Engineer: The target is small ribosomal subunit protein bS20 from Acidobacteriota.

Target sequence: MANHKSAAKKAKQDIARRARNRAGKSRLRTELKKIRKLIQEGSSEAVTKLPAMYSLIDRSAKKGFIHQNAADRLKARLASHMPAAQ

Starting minibinder: SEETEEERRERLRIYKIYPLYFIKILFDIVKRRVKSKRKRRLLLRALRRLRKKVKRPDIDVRELYRVLEALADIADKILGGDSPESIAEELQ

Here is the predicted structure of the unmutated complex.
Amino acid sequence: MANHKSAAKKAKQDIARRARNRAGKSRLRTELKKIRKLIQEGSSEAVTKLPAMYSLIDRSAKKGFIHQNAADRLKARLASHMPAAQ
Amino acid sequence: SEETEEERRERLRIYKIYPLYFIKILFDIVKRRVKSKRKRRLLLRALRRLRKKVKRPDIDVRELYRVLEALADIADKILGGDSPESIAEELQ
């Protein structure tokens, strides 16, 4: 019957959607790990990379990989870790 | 070993990047999350005042840290004081 095809299509779409979300979250975690390490080391390179990191977080929320509330929290937390003045 | 004025201005320009981006982020969050018109107006005015302070050419590093502390306080009030563990769990 026609509803069996619709259920199979929905199940396939759900699997693909979950896979894209996992991949997007994985990339975001990788990039967060890199910039957090630079911040922990007190590297001035962290300052130059911060705008690109905020853009990645914003795009991740726009694409639905993370909720906007999570994006807000991540950005605020990164912004509060300014390197010490030398 | 004495810092020239040009070296001081370049160092301060780099240090200003963080609070200016923090302020930009908080403007967006306040506009989206704070529903009380009165509270939203007060928070936006506070953010504008802090931005003006950061942009002063005579601001020193101690004042920049005080601005960052004020911004962190505003963020905590808006975001409900989320813990690092809560954020890490969301990404798992």

Analyst: Every structure and binding outcome here is computed, and none has been measured.

Engineer: What happens with asparagine in place of the binder's Tyr18?

Analyst: Predicted affinity increases. In the binder's first helix, tyrosine lies against target Val47, Leu50, Met82 and Pro83. Asparagine instead hydrogen-bonds to target Tyr54 and the backbone of Ala79 and His81, so a short amide may suit this spot better than a bulky ring. This variant becomes the current lead.

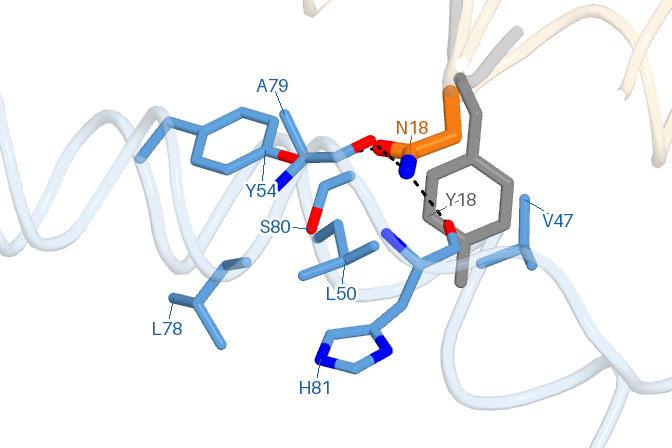
Asparagine in place of binder Tyr18, with the old side chain gray, the new one orange and target residues, including Tyr54, Ala79 and His81, blue. These views use one predicted model apiece and draw its polar contacts as dashes; the text follows the consensus of the predictions, so the two can differ.

Engineer: What about glutamine in place of Tyr15, with methionine in place of Arg32?

Analyst: That is a large predicted loss, with no reliable placement on the target. In the lead, binder Tyr15 touches target Met82 and Pro83, while binder Arg32 rests on target Gln68 and forms a salt bridge with Asp72. Losing either the ring or the charge could be responsible.

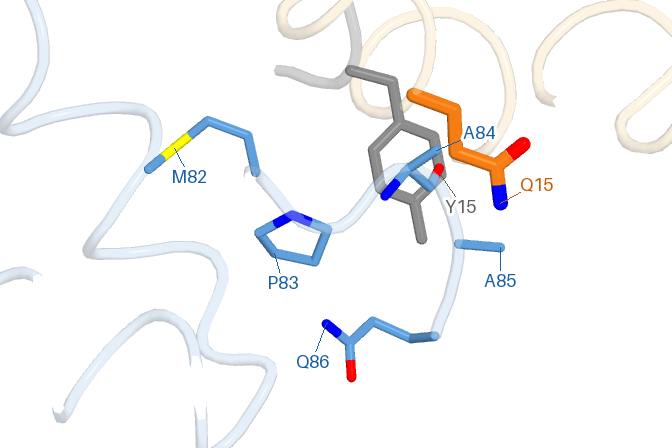
Glutamine in place of binder Tyr15, near target Met82 and Pro83.

Engineer: And valine in place of Ile17, together with asparagine in place of Leu79?

Analyst: The pair ranks far lower, and the binding arrangement becomes uncertain. Binder Ile17 normally meets target Val47, and Leu79, in the binder's third helix, lies against target Asp72 and Arg73. Both substitutions remove nonpolar surface, but their effects cannot be separated.

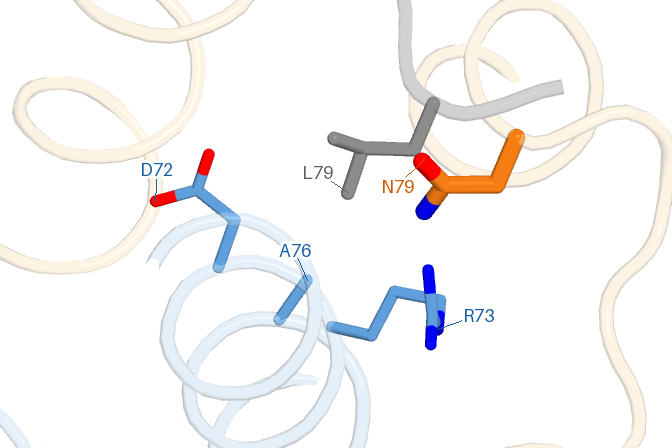
Asparagine in place of binder Leu79, beside target Asp72 and Arg73.

Engineer: Suppose we put valine in place of Ile25 and alanine in place of Arg32?

Analyst: Predicted affinity decreases sharply, and no dependable complex emerges. Valine shortens a side chain that sits against target Tyr54 and Lys75, and alanine cannot pair with target Asp72. Both variants lacking binder Arg32 fare badly, which suggests its salt bridge matters, although each carries a second substitution.

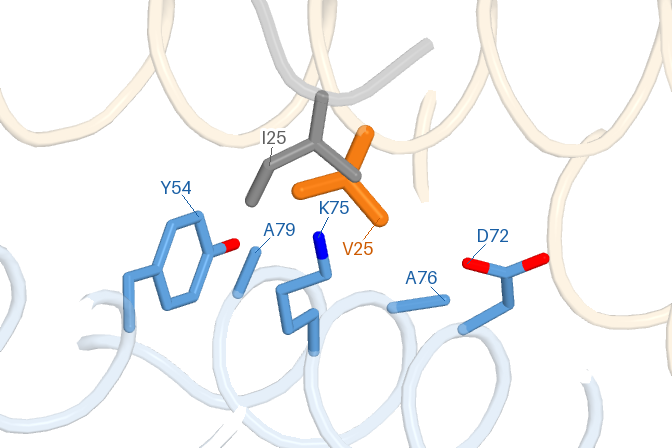
Valine in place of binder Ile25, near target Tyr54 and Lys75.

Engineer: How does tryptophan in place of Tyr15 fare?

Analyst: It is predicted to be tolerated, ranking about level with the lead. The larger ring trades contact with target Met82 and Pro83 for Ala85, so this terminal stretch of the target seems to accommodate either aromatic. The lead keeps tyrosine.

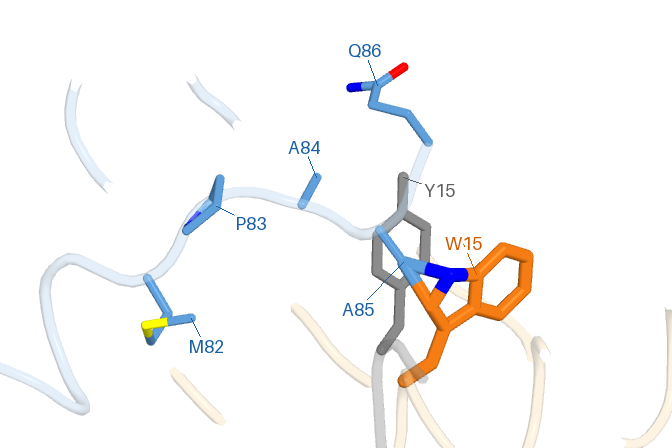
Tryptophan in place of binder Tyr15, beside target Met82, Pro83 and Ala85.

Engineer: What does aspartate in place of Ile29 do?

Analyst: It is predicted to be highly damaging, leaving the binder without a credible docked position. Isoleucine presses against target Asp72. Aspartate probably gives up that nonpolar fit, and it also brings one negative charge close to another.

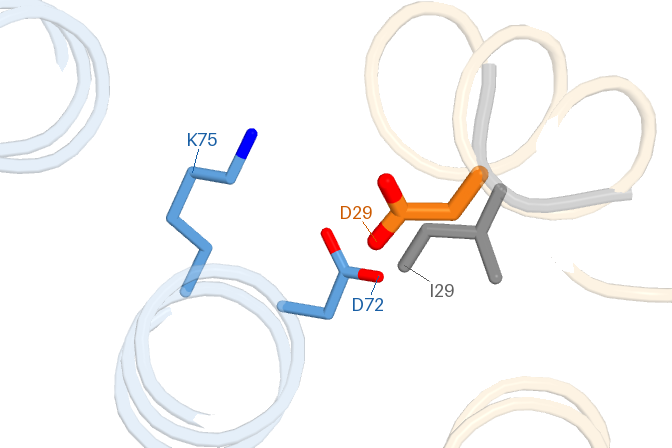
Aspartate in place of binder Ile29, overlaid on the earlier design's pose near target Asp72 and Lys75.

Engineer: And glutamine in place of Arg33?

Analyst: This variant underperforms in silico. Arginine hydrogen-bonds to target Asn69 and forms a salt bridge with Asp72. Glutamine hydrogen-bonds to both but has no charge, and binder Leu79 also loses touch with target Asp72. A neutral hydrogen bond seems an incomplete replacement for the ion pair.

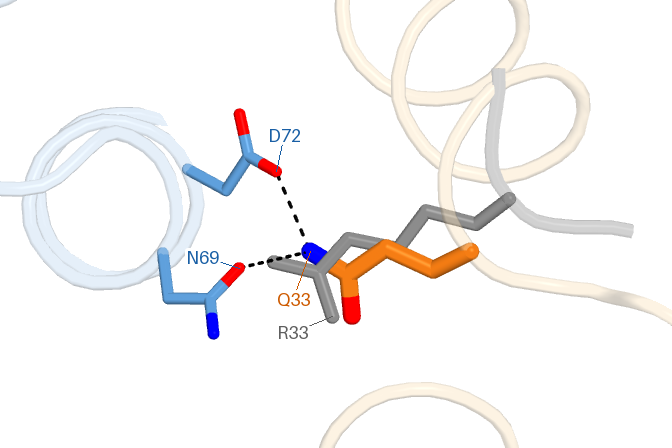
Glutamine in place of binder Arg33, with target Asn69 and Asp72.

Engineer: What about alanine in place of Leu79?

Analyst: It brings a steep predicted loss. Leucine covers target Asp72 and Arg73, whereas alanine only grazes Arg73, and binder Arg33 loses its hydrogen bond to target Asn69. Leucine's bulk apparently supports this patch, which could also explain the earlier result with asparagine here.

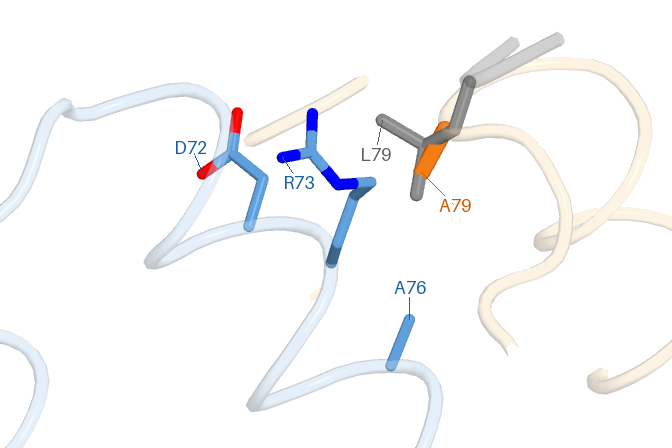
Alanine in place of binder Leu79, facing target Asp72, Arg73 and Ala76.

Engineer: How does valine in place of Ala75 compare?

Analyst: It ranks much lower. Alanine, in the third helix, just brushes target Ala76, and valine makes fuller contact. However, binder Asn18, Phe22 and Leu79 lose their packing against target Ala79, Ala76 and Asp72, respectively. The branched side chain may wedge the surfaces apart, so one added contact costs others.

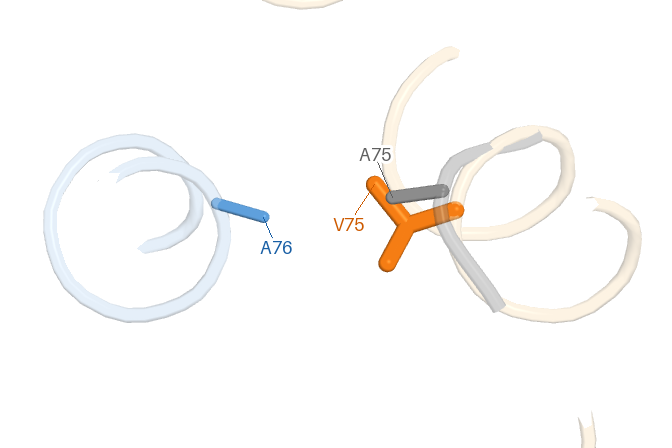
Valine in place of binder Ala75, opposite target Ala76.

Engineer: What comes of histidine in place of Leu68, plus isoleucine in place of Leu91?

Analyst: The combination outperforms the lead in silico. Binder Leu68, in the third helix, touches target Met82, while histidine rests on target Ser80 and hydrogen-bonds to its backbone. In the fourth helix, isoleucine keeps leucine's packing on target Arg29 and Leu74, though without the backbone hydrogen bond to Arg29. Elsewhere, binder Arg33 gains contact with target Asn69, and binder Phe22 leaves target Ala76. Histidine's new bond may help, but neither substitution is tested alone. Both enter the current lead.

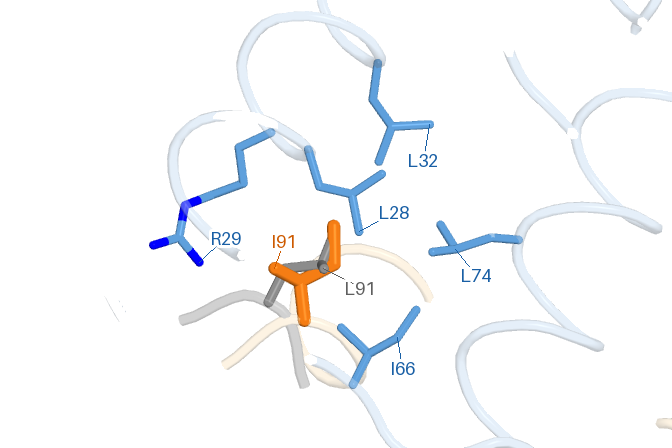
Isoleucine in place of binder Leu91, near target Arg29, Leu32 and Leu74.

Engineer: What about proline in place of Glu5?

Analyst: Predicted affinity is essentially unchanged. Neither residue makes lasting contact with the target, and proline is often accepted near the start of a helix, as here. The lead retains glutamate.

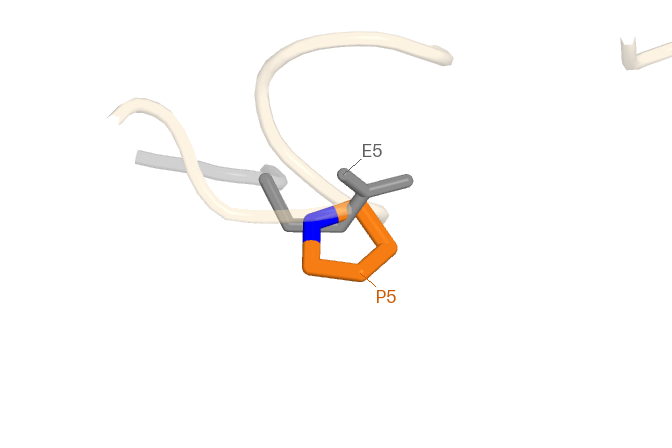
Proline in place of binder Glu5, with no target residue close enough to draw.

Engineer: And methionine in place of Phe22, combined with aspartate in place of Ile29?

Analyst: This is predicted to be severely damaging, and the binder finds no convincing position. In the lead, binder Phe22 lies on target Ala79 and Ser80, and binder Ile29 on target Asp72. The aspartate alone already gives a large predicted loss, so this reveals little about methionine.

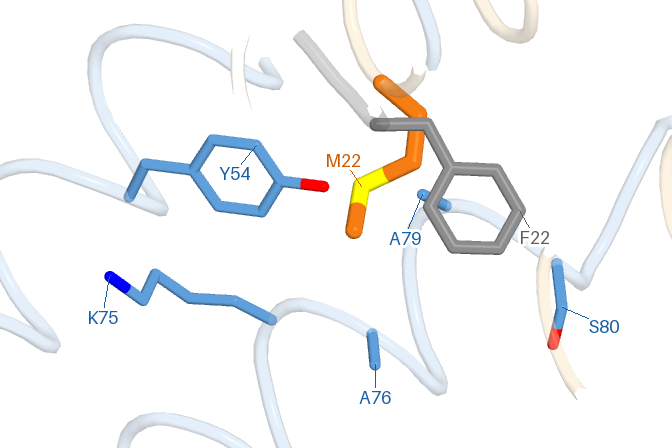
Methionine in place of binder Phe22, near target Ala76, Ala79 and Ser80.

Engineer: How about tyrosine in place of Ile25?

Analyst: It underperforms badly in silico. Tyrosine touches the same target residues, Tyr54 and Lys75, while binder Phe22 loses contact with target Ser80. Those contacts hardly explain so large a drop, though the site may be particular about side-chain size and shape.

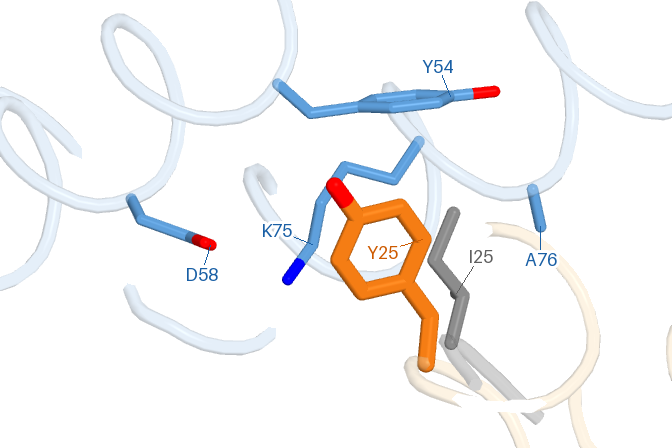
Tyrosine in place of binder Ile25, beside target Tyr54 and Lys75.

Engineer: What does arginine in place of Ile29 give?

Analyst: A major predicted loss, with no trustworthy model of the complex. Arginine could in principle pair with target Asp72, yet both charges fare poorly at this position. The likelier need is isoleucine's compact, nonpolar fit against that residue.

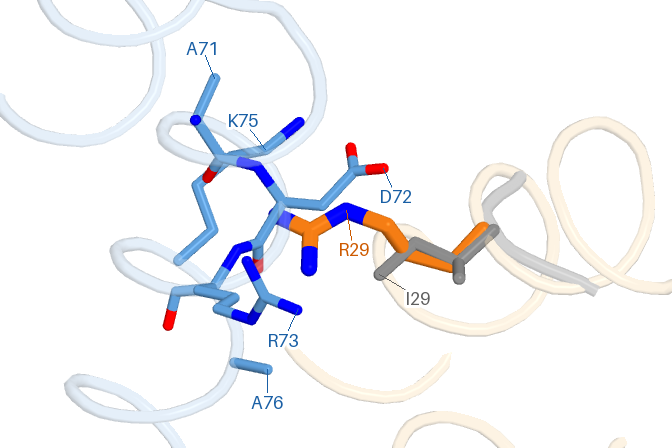
Arginine in place of binder Ile29, overlaid on the earlier design's pose near target Asp72, Arg73 and Lys75.

Engineer: What happens with asparagine in place of Ala88?

Analyst: It ranks about the same. Alanine, in the fourth helix, has no consistent target partner, while asparagine hydrogen-bonds to target Arg36. A bond at the edge of the interface may simply replace one with water. It is not carried forward.

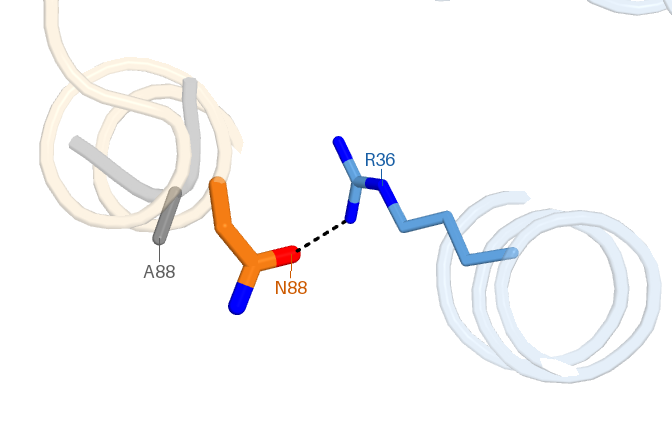
Asparagine in place of binder Ala88, with target Arg36.

Engineer: And methionine in place of Ile87?

Analyst: That is predicted to be tolerated, with no clear gain. Contact at this fourth-helix position shifts from target Leu74 to Arg73, while binder Phe22 regains target Ala76 and binder Ile91 reaches target Leu32. Either hydrophobic side chain appears to serve, and isoleucine stays.

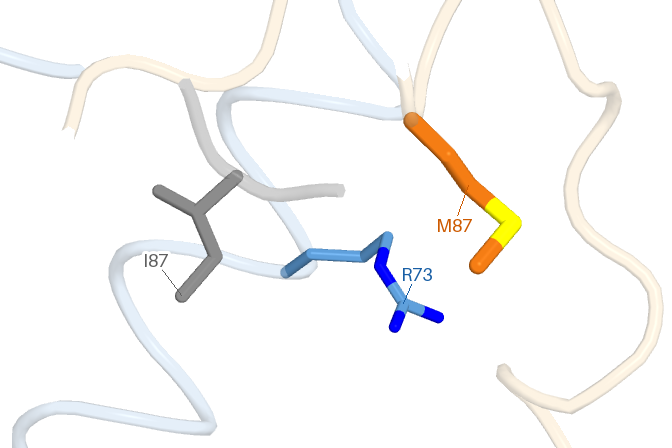
Methionine in place of binder Ile87 near target Arg73, with the old binder overlaid on the new pose.

Engineer: What about histidine in place of Tyr21?

Analyst: It is predicted to be advantageous. Histidine keeps tyrosine's contacts with target Pro51 and Tyr54. Nearby, binder Ile17 gains contact with target Pro51, and binder Asn18 recovers its hydrogen bond to target Tyr54 while giving up packing on Leu50 and Ala79. The smaller ring may let the first helix settle more favorably. This becomes the current lead.

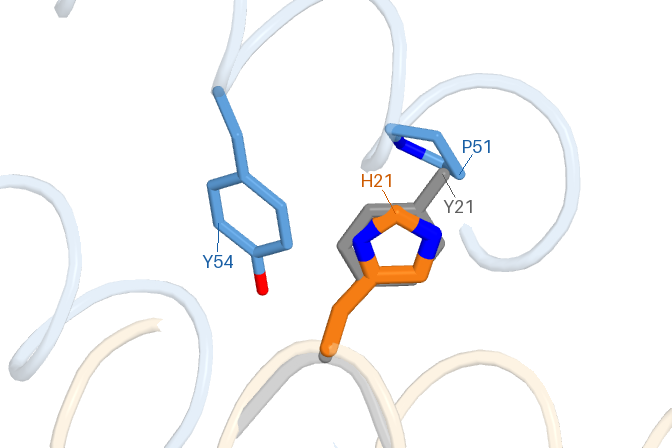
Histidine in place of binder Tyr21, against target Pro51 and Tyr54.

Engineer: Which design is best overall?

Analyst: That one, which carries Asn18, His21, His68 and Ile91. It ranks far higher than the starting design, and its interface is confidently predicted.

Final sequence: SEETEEERRERLRIYKINPLHFIKILFDIVKRRVKSKRKRRLLLRALRRLRKKVKRPDIDVRELYRVHEALADIADKILGGDSPESIAEEIQ

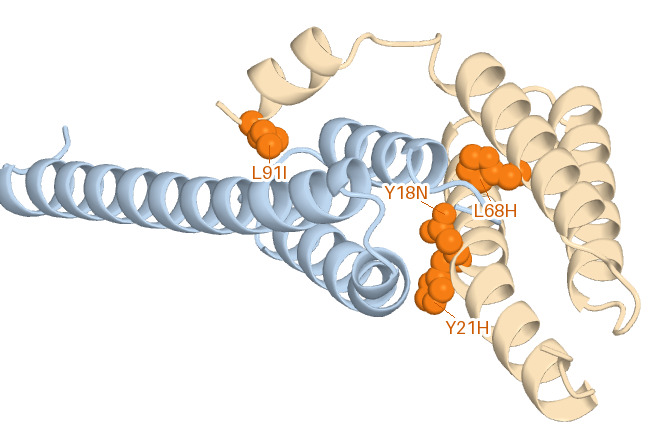
The whole final complex, with the target pale blue, the binder pale orange and side chains that differ from the start as orange spheres.

Engineer: So what does this target want from a binder?

Analyst: Around target Asp72, the predictions favor hydrophobic side chains at binder positions 29 and 79, with positive charge at 33 and probably 32. Along the first helix, they favor a short amide at 18 to reach target Tyr54 and the backbone near Ala79, a small ring at 21 against target Pro51, and isoleucine at 25. Binder Ile17 and Phe22 add packing, though neither is tested alone. Histidine at 68, bonding to the backbone of target Ser80, is favored together with isoleucine at 91, which meets target Arg29 and Leu74. Position 15 accepts tyrosine or tryptophan, 87 accepts isoleucine or methionine, and the substitutions at 5 and 88 make little difference.

The predictions argue against either charge at binder position 29, shrinking Leu79, adding bulk at Ile25 or Ala75, and neutralizing the arginines that pair with target Asp72.